# Tuning a minibinder against an EAL domain-containing protein

The starting design was a 67-residue minibinder directed at an EAL domain-containing protein from Enterobacteriaceae. No binder here was made or assayed: all structures and binding effects are computed predictions.

Target sequence: EFGLSSRVDQWVIEHTLAFMDTHRRALPGLRLAINLSPVTLSRSQFPQEVEALLQTYNIEPWQIIFELTENYALSNPELVCQTLEHLRALGCRVAIDDFATGYASYARLKT

Starting design: QSFYYISLKIGNPESFIKQLVDQLAKRGLMKKDELVKEAKDMFKDMGMSEKEAEKKAEKMVKKALNQ

Modelled complex:
């Protein structure tokens, strides 16, 4: 039972990247954001797993966006900062979701 | 001309597949047969047989396209 969430995280990230790789020409404007759970963010191996997956799939790292809630970011600032810095160094984008009250607006991406 | 932003929650694999299929279908980004193939392949990667995965994918995609 230990490590089940790790396998789910790995599964989700890998299928996100594989999907983007497979369809990068047909859907060139597609960007996928993955909302990270506190469990995922607390795993010390998570950034290295993302790094390995990015080396496997032929997508631009900026096409994947990692989201986390403001509440978690504020309660674990050192761990969150380290993880975000690693993900940004890989070229991924990171967004803070301030949806704690239910009134935060999601920006719609348009060009 | 346009960029599409789809936000997916890490949860369980079936929830991920459903979210992806729903969003792609809602936005008209993939045709029915493509959606079925993608969902089926992911269900197989979860450990479902070819027959079970295809049946589940077809049902999921039919629902997504009728919403």
């Amino acid at each position: 039972e230990f490590g089940l969430s790790s396998r789910v995280d790995q599964w989700v990230i890998e299928h996100t990247l594989a999907f983007m790789d497979t369809h990068r020409r047909a859907l060139p404007g597609l960007r996928l954001a993955i909302n990270l759970s506190p469990v995922t963010l607390s795993r010390s191996q998570f950034p290295q797993e993302v790094e390995a997956l990015l080396q496997t799939y032929n997508i631009e790292p900026w096409q994947i966006i990692f989201e986390l809630t403001e509440n978690y970011a504020l309660s674990n600032p050192e761990l969150v900062c380290q993880t975000l810095e690693h993900l940004r160094a890989l070229g991924c984008r990171v967004a803070i979701d301030d949806f704690a009250t239910g009134y935060a607006s999601y920006a719609r991406l348009k060009t | 001309q346009s960029f599409y932003y789809i936000s997916l929650k890490i949860g369980n694999p079936e929830s991920f597949i459903k979210q992806l299929v729903d969003q792609l279908a809602k936005r008209g980004l993939m045709k029915k047969d493509e959606l079925v193939k993608e969902a089926k392949d992911m269900f197989k990667d979860m450990g479902m047989s070819e027959k079970e995965a295809e049946k589940k994918a077809e049902k999921m995609v039919k629902k997504a396209l009728n919403q």

The binder laid a strand alongside the target's, with backbone hydrogen bonds running from binder Y4, I6, L8 and I10 to target G29, R31, A33 and N35. Two binder helices covered a neighbouring target helix. Binder P13, F16, I17, M42 and M46 gathered around target W11, while binder L20, L24, M30 and E38 met target F19. Binder E38 and D45 hydrogen-bonded to target H23 and H15, respectively.

Every replacement below is in the binder. Each mutant was built from, and compared with, the best design so far, called the reference.

## 1. I6M+I10L+M30V

Consider I6M+I10L+M30V, which was predicted to hurt binding badly. Binder M6 kept the strand pairing, and L10 added packing against target N35 and L36. In a binder loop, however, V30 lost methionine's contact with target F19. Valine may have been too short, though the other replacements could share the blame. The starting design remained the reference.

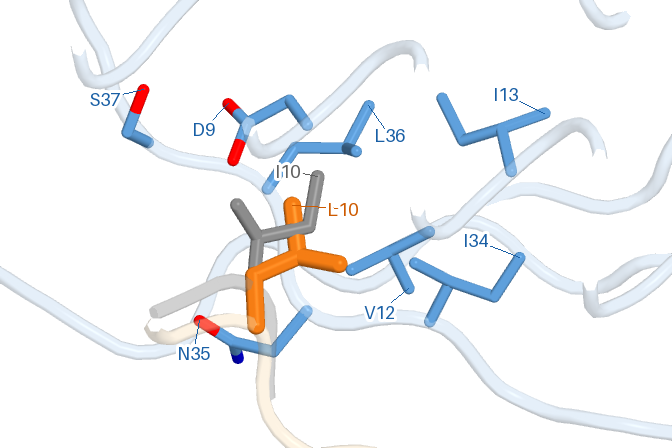
I10L near target V12, I34, N35 and L36, with the old side chain gray, the new one orange and target residues blue. Each close-up shows one of several predicted models, with close polar atoms joined by dashes; the text counts only contacts that most of the models share.

## 2. Q1P+I10P+M30L

Predicted binding after Q1P+I10P+M30L was stronger. Binder L30 held target F19 and also reached H23. Binder P10, lacking an amide hydrogen, gave up the backbone bond to target N35 but stayed against V12 and I34, while P1 made no lasting contact. Leucine's fit or a stiffer loop could explain the gain. This mutant became the reference.

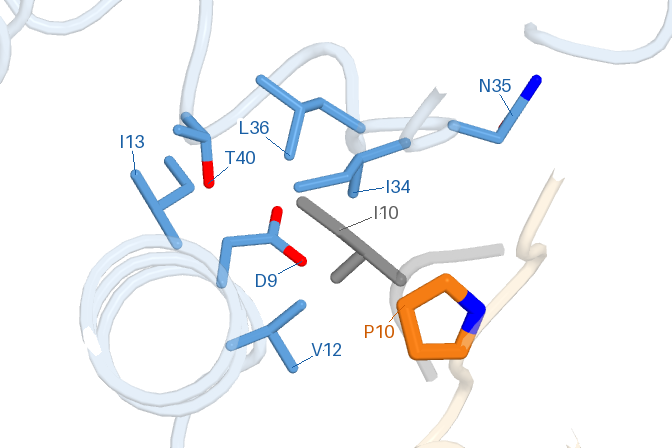
I10P beside target V12, I34 and N35.

## 3. I6Y+P10D+D45M

I6Y+P10D+D45M was likely very detrimental to binding, and was dropped. The complex could not be modelled reliably, so there were no new contacts to read. The replacements crowded the binder strand with a ring, put a charge where proline had met target V12 and I34, and removed the hydrogen-bond partner of target H15. Any could have mattered.

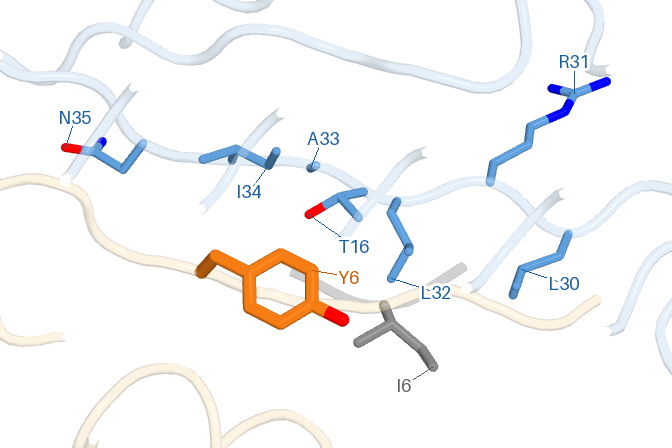
I6Y near target L30, R31, L32 and A33, with the mutant laid onto the earlier design's pose.

## 4. G11T+M46L+M48F

The G11T+M46L+M48F change seemed, computationally, to help. Binder L46, in the second helix, rested on target W11 as methionine had. Binder T11 only grazed target V8, and F48 stayed off the interface. Binder L8 gained packing against target I34, but the contacts scarcely explained the improvement; a better-ordered binder was one possibility. All three replacements were carried forward.

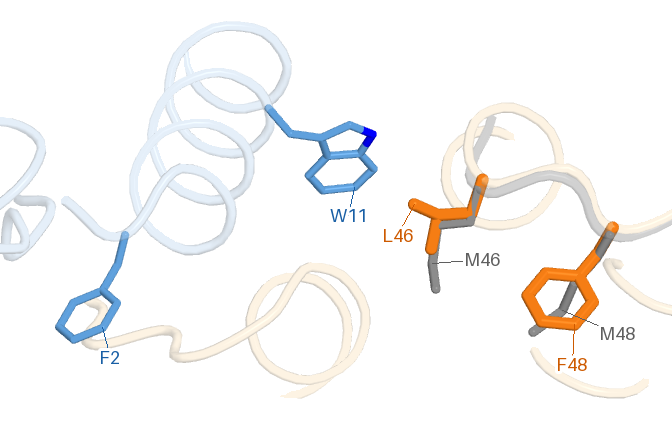
M46L and M48F, shown with target F2 and W11.

## 5. Y5N+F16Y+E38D

As for Y5N+F16Y+E38D, modelled binding was essentially unaffected. Binder N5 surrendered tyrosine's packing on the target strands and its hydrogen bond to target E67. Binder Y16 kept a ring against target W11 and V12, losing H15 but hydrogen-bonding to T16. The shorter binder D38 still bonded to target H23. Gains and losses may have cancelled, and the reference stood.

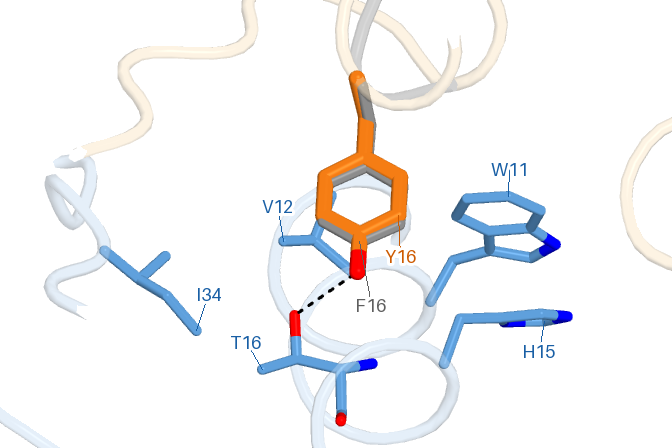
F16Y among target W11, V12, H15 and T16.

## 6. L8E+F16R

The predicted interface of L8E+F16R was far worse than the reference's. No dependable binding arrangement emerged. Binder L8 had lain against target L32 and I34, and binder F16 against target W11, V12, H15 and T16. Both sites were largely nonpolar, so the cost of burying charges was a plausible cause. The mutant was discarded.

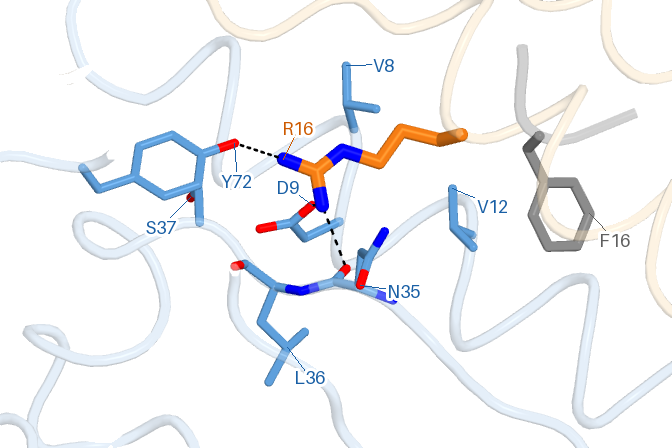
F16R, shown with target V8, D9, V12 and N35.

## 7. P10S+L20V+E38F

Next came P10S+L20V+E38F, predicted to hurt binding severely. Its placement on the target was uncertain. Serine removed the proline that had touched target V12, valine shortened a helical side chain that had reached target F19, and phenylalanine could not reproduce the hydrogen bond to target H23. These effects could not be separated, and none of the replacements was kept.

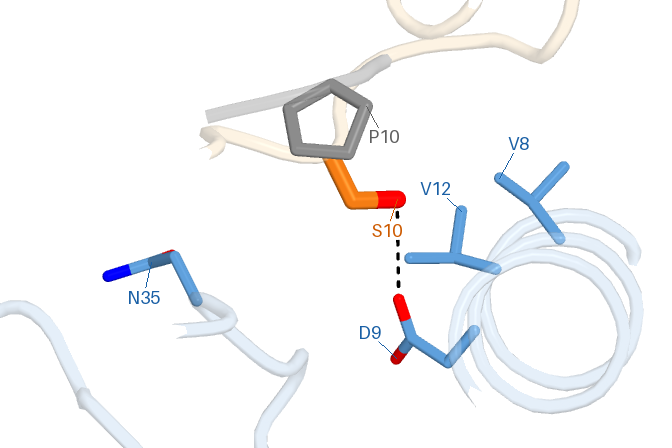
P10S near target V8, D9, V12 and N35.

## 8. F16N+E38Q

Computed binding after F16N+E38Q was much weaker. The model gave no trustworthy pose. Glutamine could in principle still bond to target H23, whereas asparagine offered little to replace the aromatic ring against target W11 and V12. Since tyrosine had been tolerated and arginine had also accompanied a collapse, binder position 16 was the likelier culprit. The reference was retained.

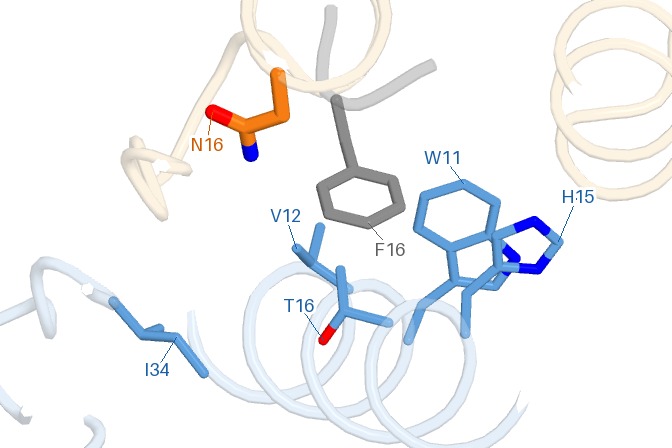
F16N with target W11, V12, H15 and T16.

## 9. L30K+M42E

L30K+M42E was expected to be highly detrimental relative to the reference. Binder K30 left target F19 and only brushed H23. Binder E42 gained a hydrogen bond to target H15, where methionine had made light contact, but binder I17 came away from target W11. The polar bond apparently could not repay the lost hydrophobic packing, and the mutant was set aside.

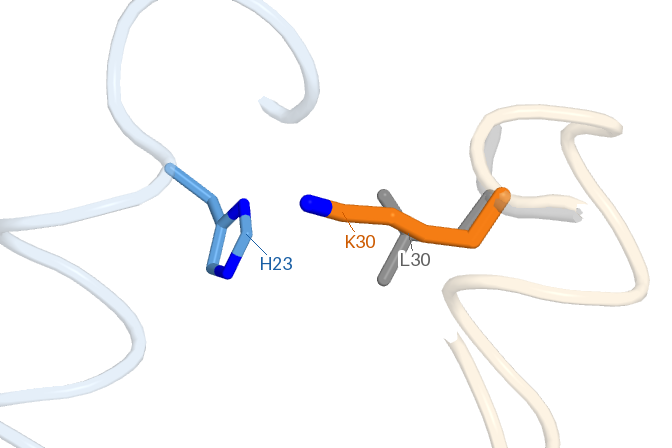
L30K near target H23, with the old binder laid onto the new pose.

## 10. Y4H+S7G+L46I

The Y4H+S7G+L46I change seemed to do little to predicted binding. Binder H4 lost tyrosine's packing on target L27 and L30 but kept the backbone bond to R31. Binder G7 could not make serine's hydrogen bond to target E67, and I46 still covered target W11. Those lost contacts looked dispensable, although binder D45 gained a possibly compensating bond to target W11. The reference did not change.

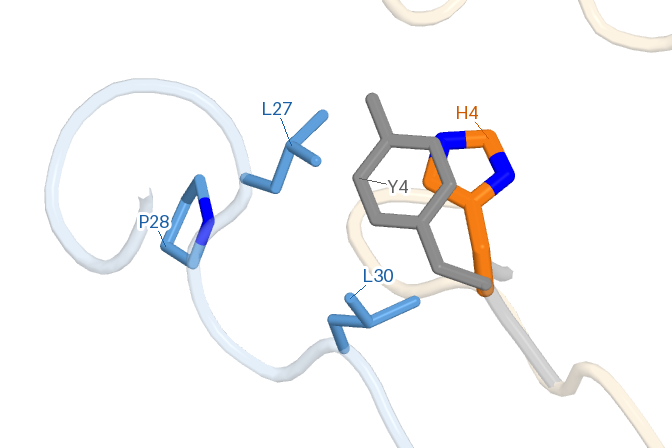
Y4H beside target L27, P28 and L30.

## 11. S2Y+Y4F+N12H

With S2Y+Y4F+N12H, modelled binding suffered. Binder F4 lost target L27 but added a backbone bond to G29, while binder Y2 and H12 merely skimmed target G29 and V8. Binder L8 also slipped off target L32. Because L27 had been lost without penalty in the previous mutant, the disturbed strand packing was a better suspect. These replacements were left behind.

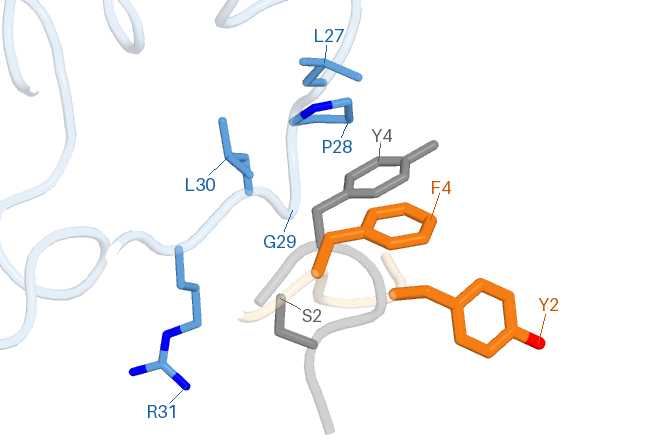
Y4F and S2Y near target L27, P28, G29, L30 and R31.

## 12. L29W+M42H

The computed interface of L29W+M42H was likely poorer than the reference's. Binder W29 touched target L27 just as leucine had, and H42 settled against target H15. Elsewhere, binder L30 lost target F19, and binder Y5 and L8 lost target I65 and I34. The new rings may have nudged the binder out of its seat. Neither was adopted.

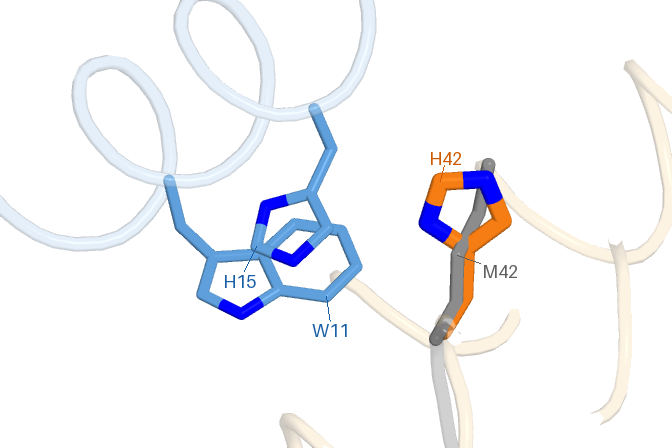
M42H next to target W11 and H15.

## 13. S2T+N12I+P13V

Turning to S2T+N12I+P13V, the prediction was a large loss of binding. Binder V13 met target V8 and W11 as proline had, and T2 and I12 made only glancing contacts. Yet binder L8 lost both target L32 and I34. Proline suits the beginning of a helix, so replacing it and its neighbour may have shifted the preceding strand. The reference stayed.

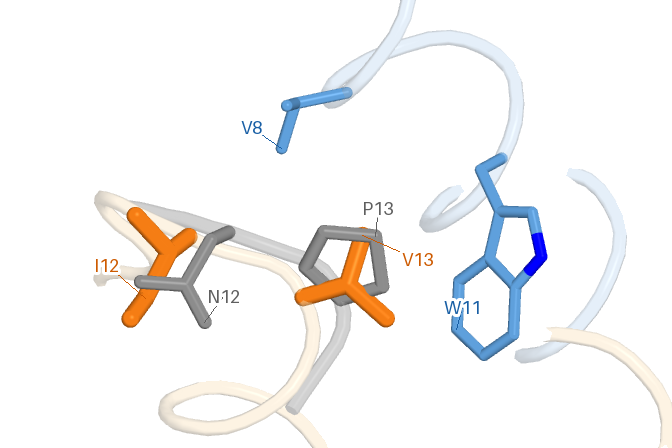
P13V and N12I beside target V8 and W11.

## 14. Y4L+E38S

Predicted binding after Y4L+E38S was about the same. Binder L4 kept its packing on target L30 and its backbone bond to R31, losing only L27. Binder S38 still touched target F19 and hydrogen-bonded to H23, suggesting that this site could manage without a negative charge. With no clear gain, the mutant was not carried forward.

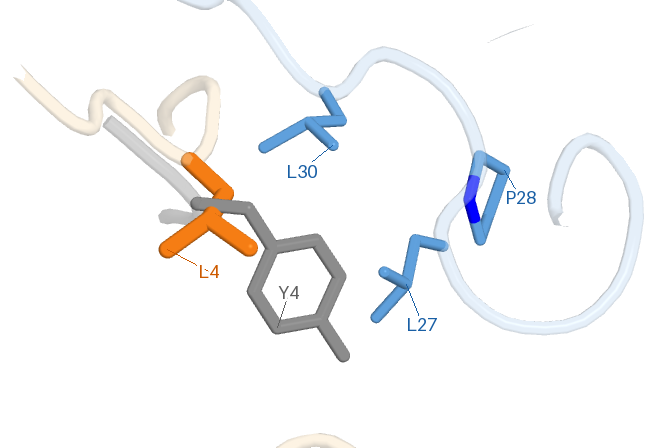
Y4L with target L27, P28 and L30.

## 15. N12H+D45E+L46F

N12H+D45E+L46F was likely to be strongly detrimental to binding. The longer binder E45 lay against target H15 without aspartate's hydrogen bond, and F46 hardly reached target W11, which leucine had packed against. Binder H12 remained peripheral. The second helix's fit probably depended on side-chain length and shape, though the histidine could not be cleared. The reference held.

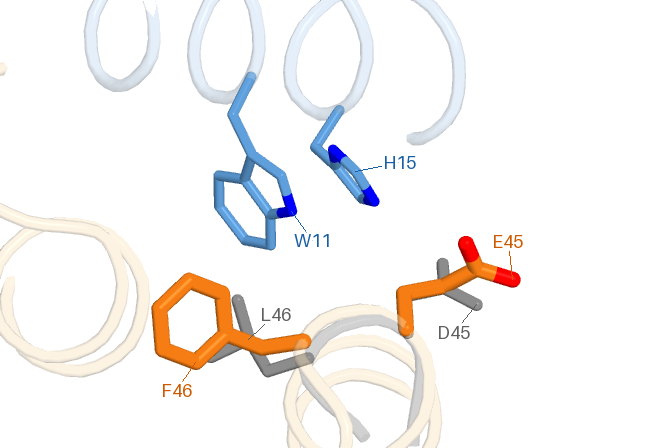
D45E and L46F near target W11 and H15.

## 16. Y5E+I6W+K9H

The Y5E+I6W+K9H change seemed to hurt predicted binding greatly. Binder E5 formed a salt bridge with target R31, and W6 spread onto target F19 and L27. However, binder H9 traded lysine's salt bridge with target D97 for a hydrogen bond to E67. Binder L8 lost its backbone bond to target N35, and binder L30 lost target F19. Tryptophan may have wedged these neighbours away. The mutant was rejected.

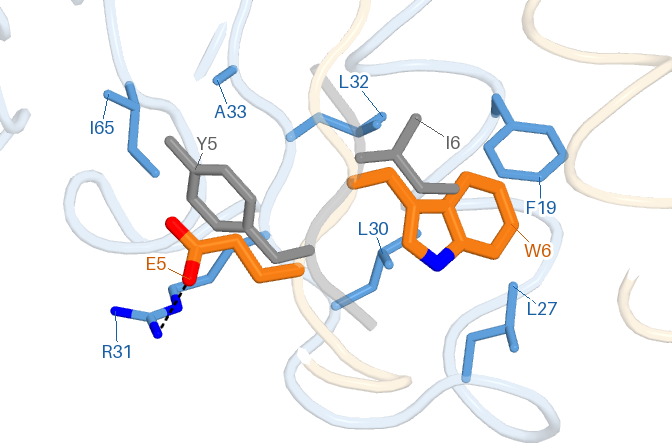
I6W and Y5E among target F19, L27, R31, L32 and I65.

## 17. N12Q+L30I+E38G

In the case of N12Q+L30I+E38G, computed binding fell sharply. Binder I30 touched target H23 and L27 but missed F19. Binder G38 lost glutamate's packing and hydrogen bond, although binder E34 took over bonding to target H23. Binder Q12 stayed marginal. Thinner coverage of F19, perhaps with a glycine-loosened helix, could account for the drop. The reference was kept.

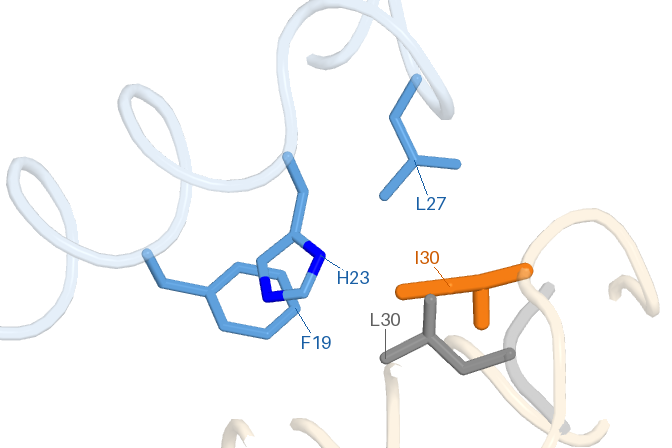
L30I beside target F19, H23 and L27.

## 18. F3N+N12S

The modelled interface of F3N+N12S was likely better than the reference's. Binder N3 made no stable target contact, nor had phenylalanine by this stage, and S12 only brushed target V8. Binder Y4 gained packing on target P28. Serine might have capped the first helix well, but the contacts left the gain largely unexplained. This mutant became the reference.

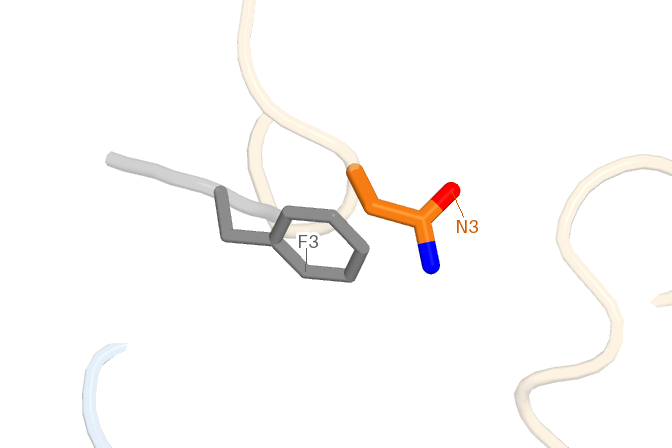
F3N, with no target residue close enough to be drawn.

## What this target wants

The last mutant was the overall best, with a confidently modelled interface and predicted binding far better than the start's. It carried Q1P+F3N+I10P+G11T+N12S+M30L+M46L+M48F.

Final design: PSNYYISLKPTSPESFIKQLVDQLAKRGLLKKDELVKEAKDMFKDLGFSEKEAEKKAEKMVKKALNQ

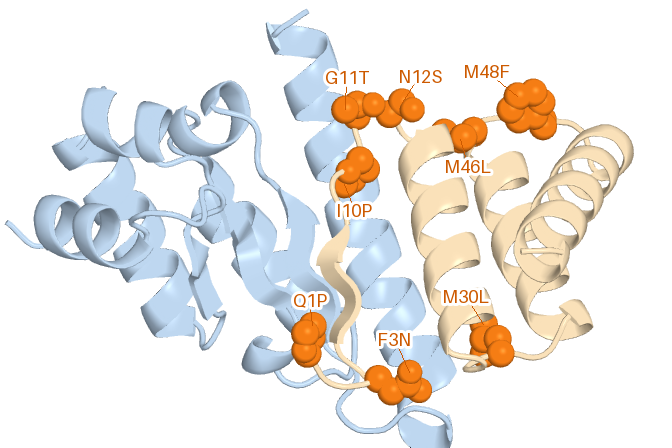
The whole final complex, target pale blue and binder pale orange, with side chains that differ from the start as orange spheres.

Replacements always came in groups, so preferences at single positions remain inferences. The predictions favored a binder strand paired with target R31 and A33, with binder I6 and L8 packed against target L32. They favored a following loop with binder K9 reaching target E67 and D97, and binder P10 against target V12.

Around target W11, they favored binder P13 and I17, an aromatic ring at 16, methionine at 42 and leucine or isoleucine at 46. Over target F19, they favored leucines at binder 20, 24 and 30. The target histidines suited polar partners: binder D45 for H15, and glutamate, aspartate or serine at binder 38 for H23. Binder positions 4, 5 and 7 were more forgiving.

The predictions argued against charges at binder 8, 16 and 30, against valine or isoleucine at 30, and against aromatic bulk at 6 or 46. Above all, they disfavored new contacts bought at the expense of packing on target W11, F19 and the paired strand.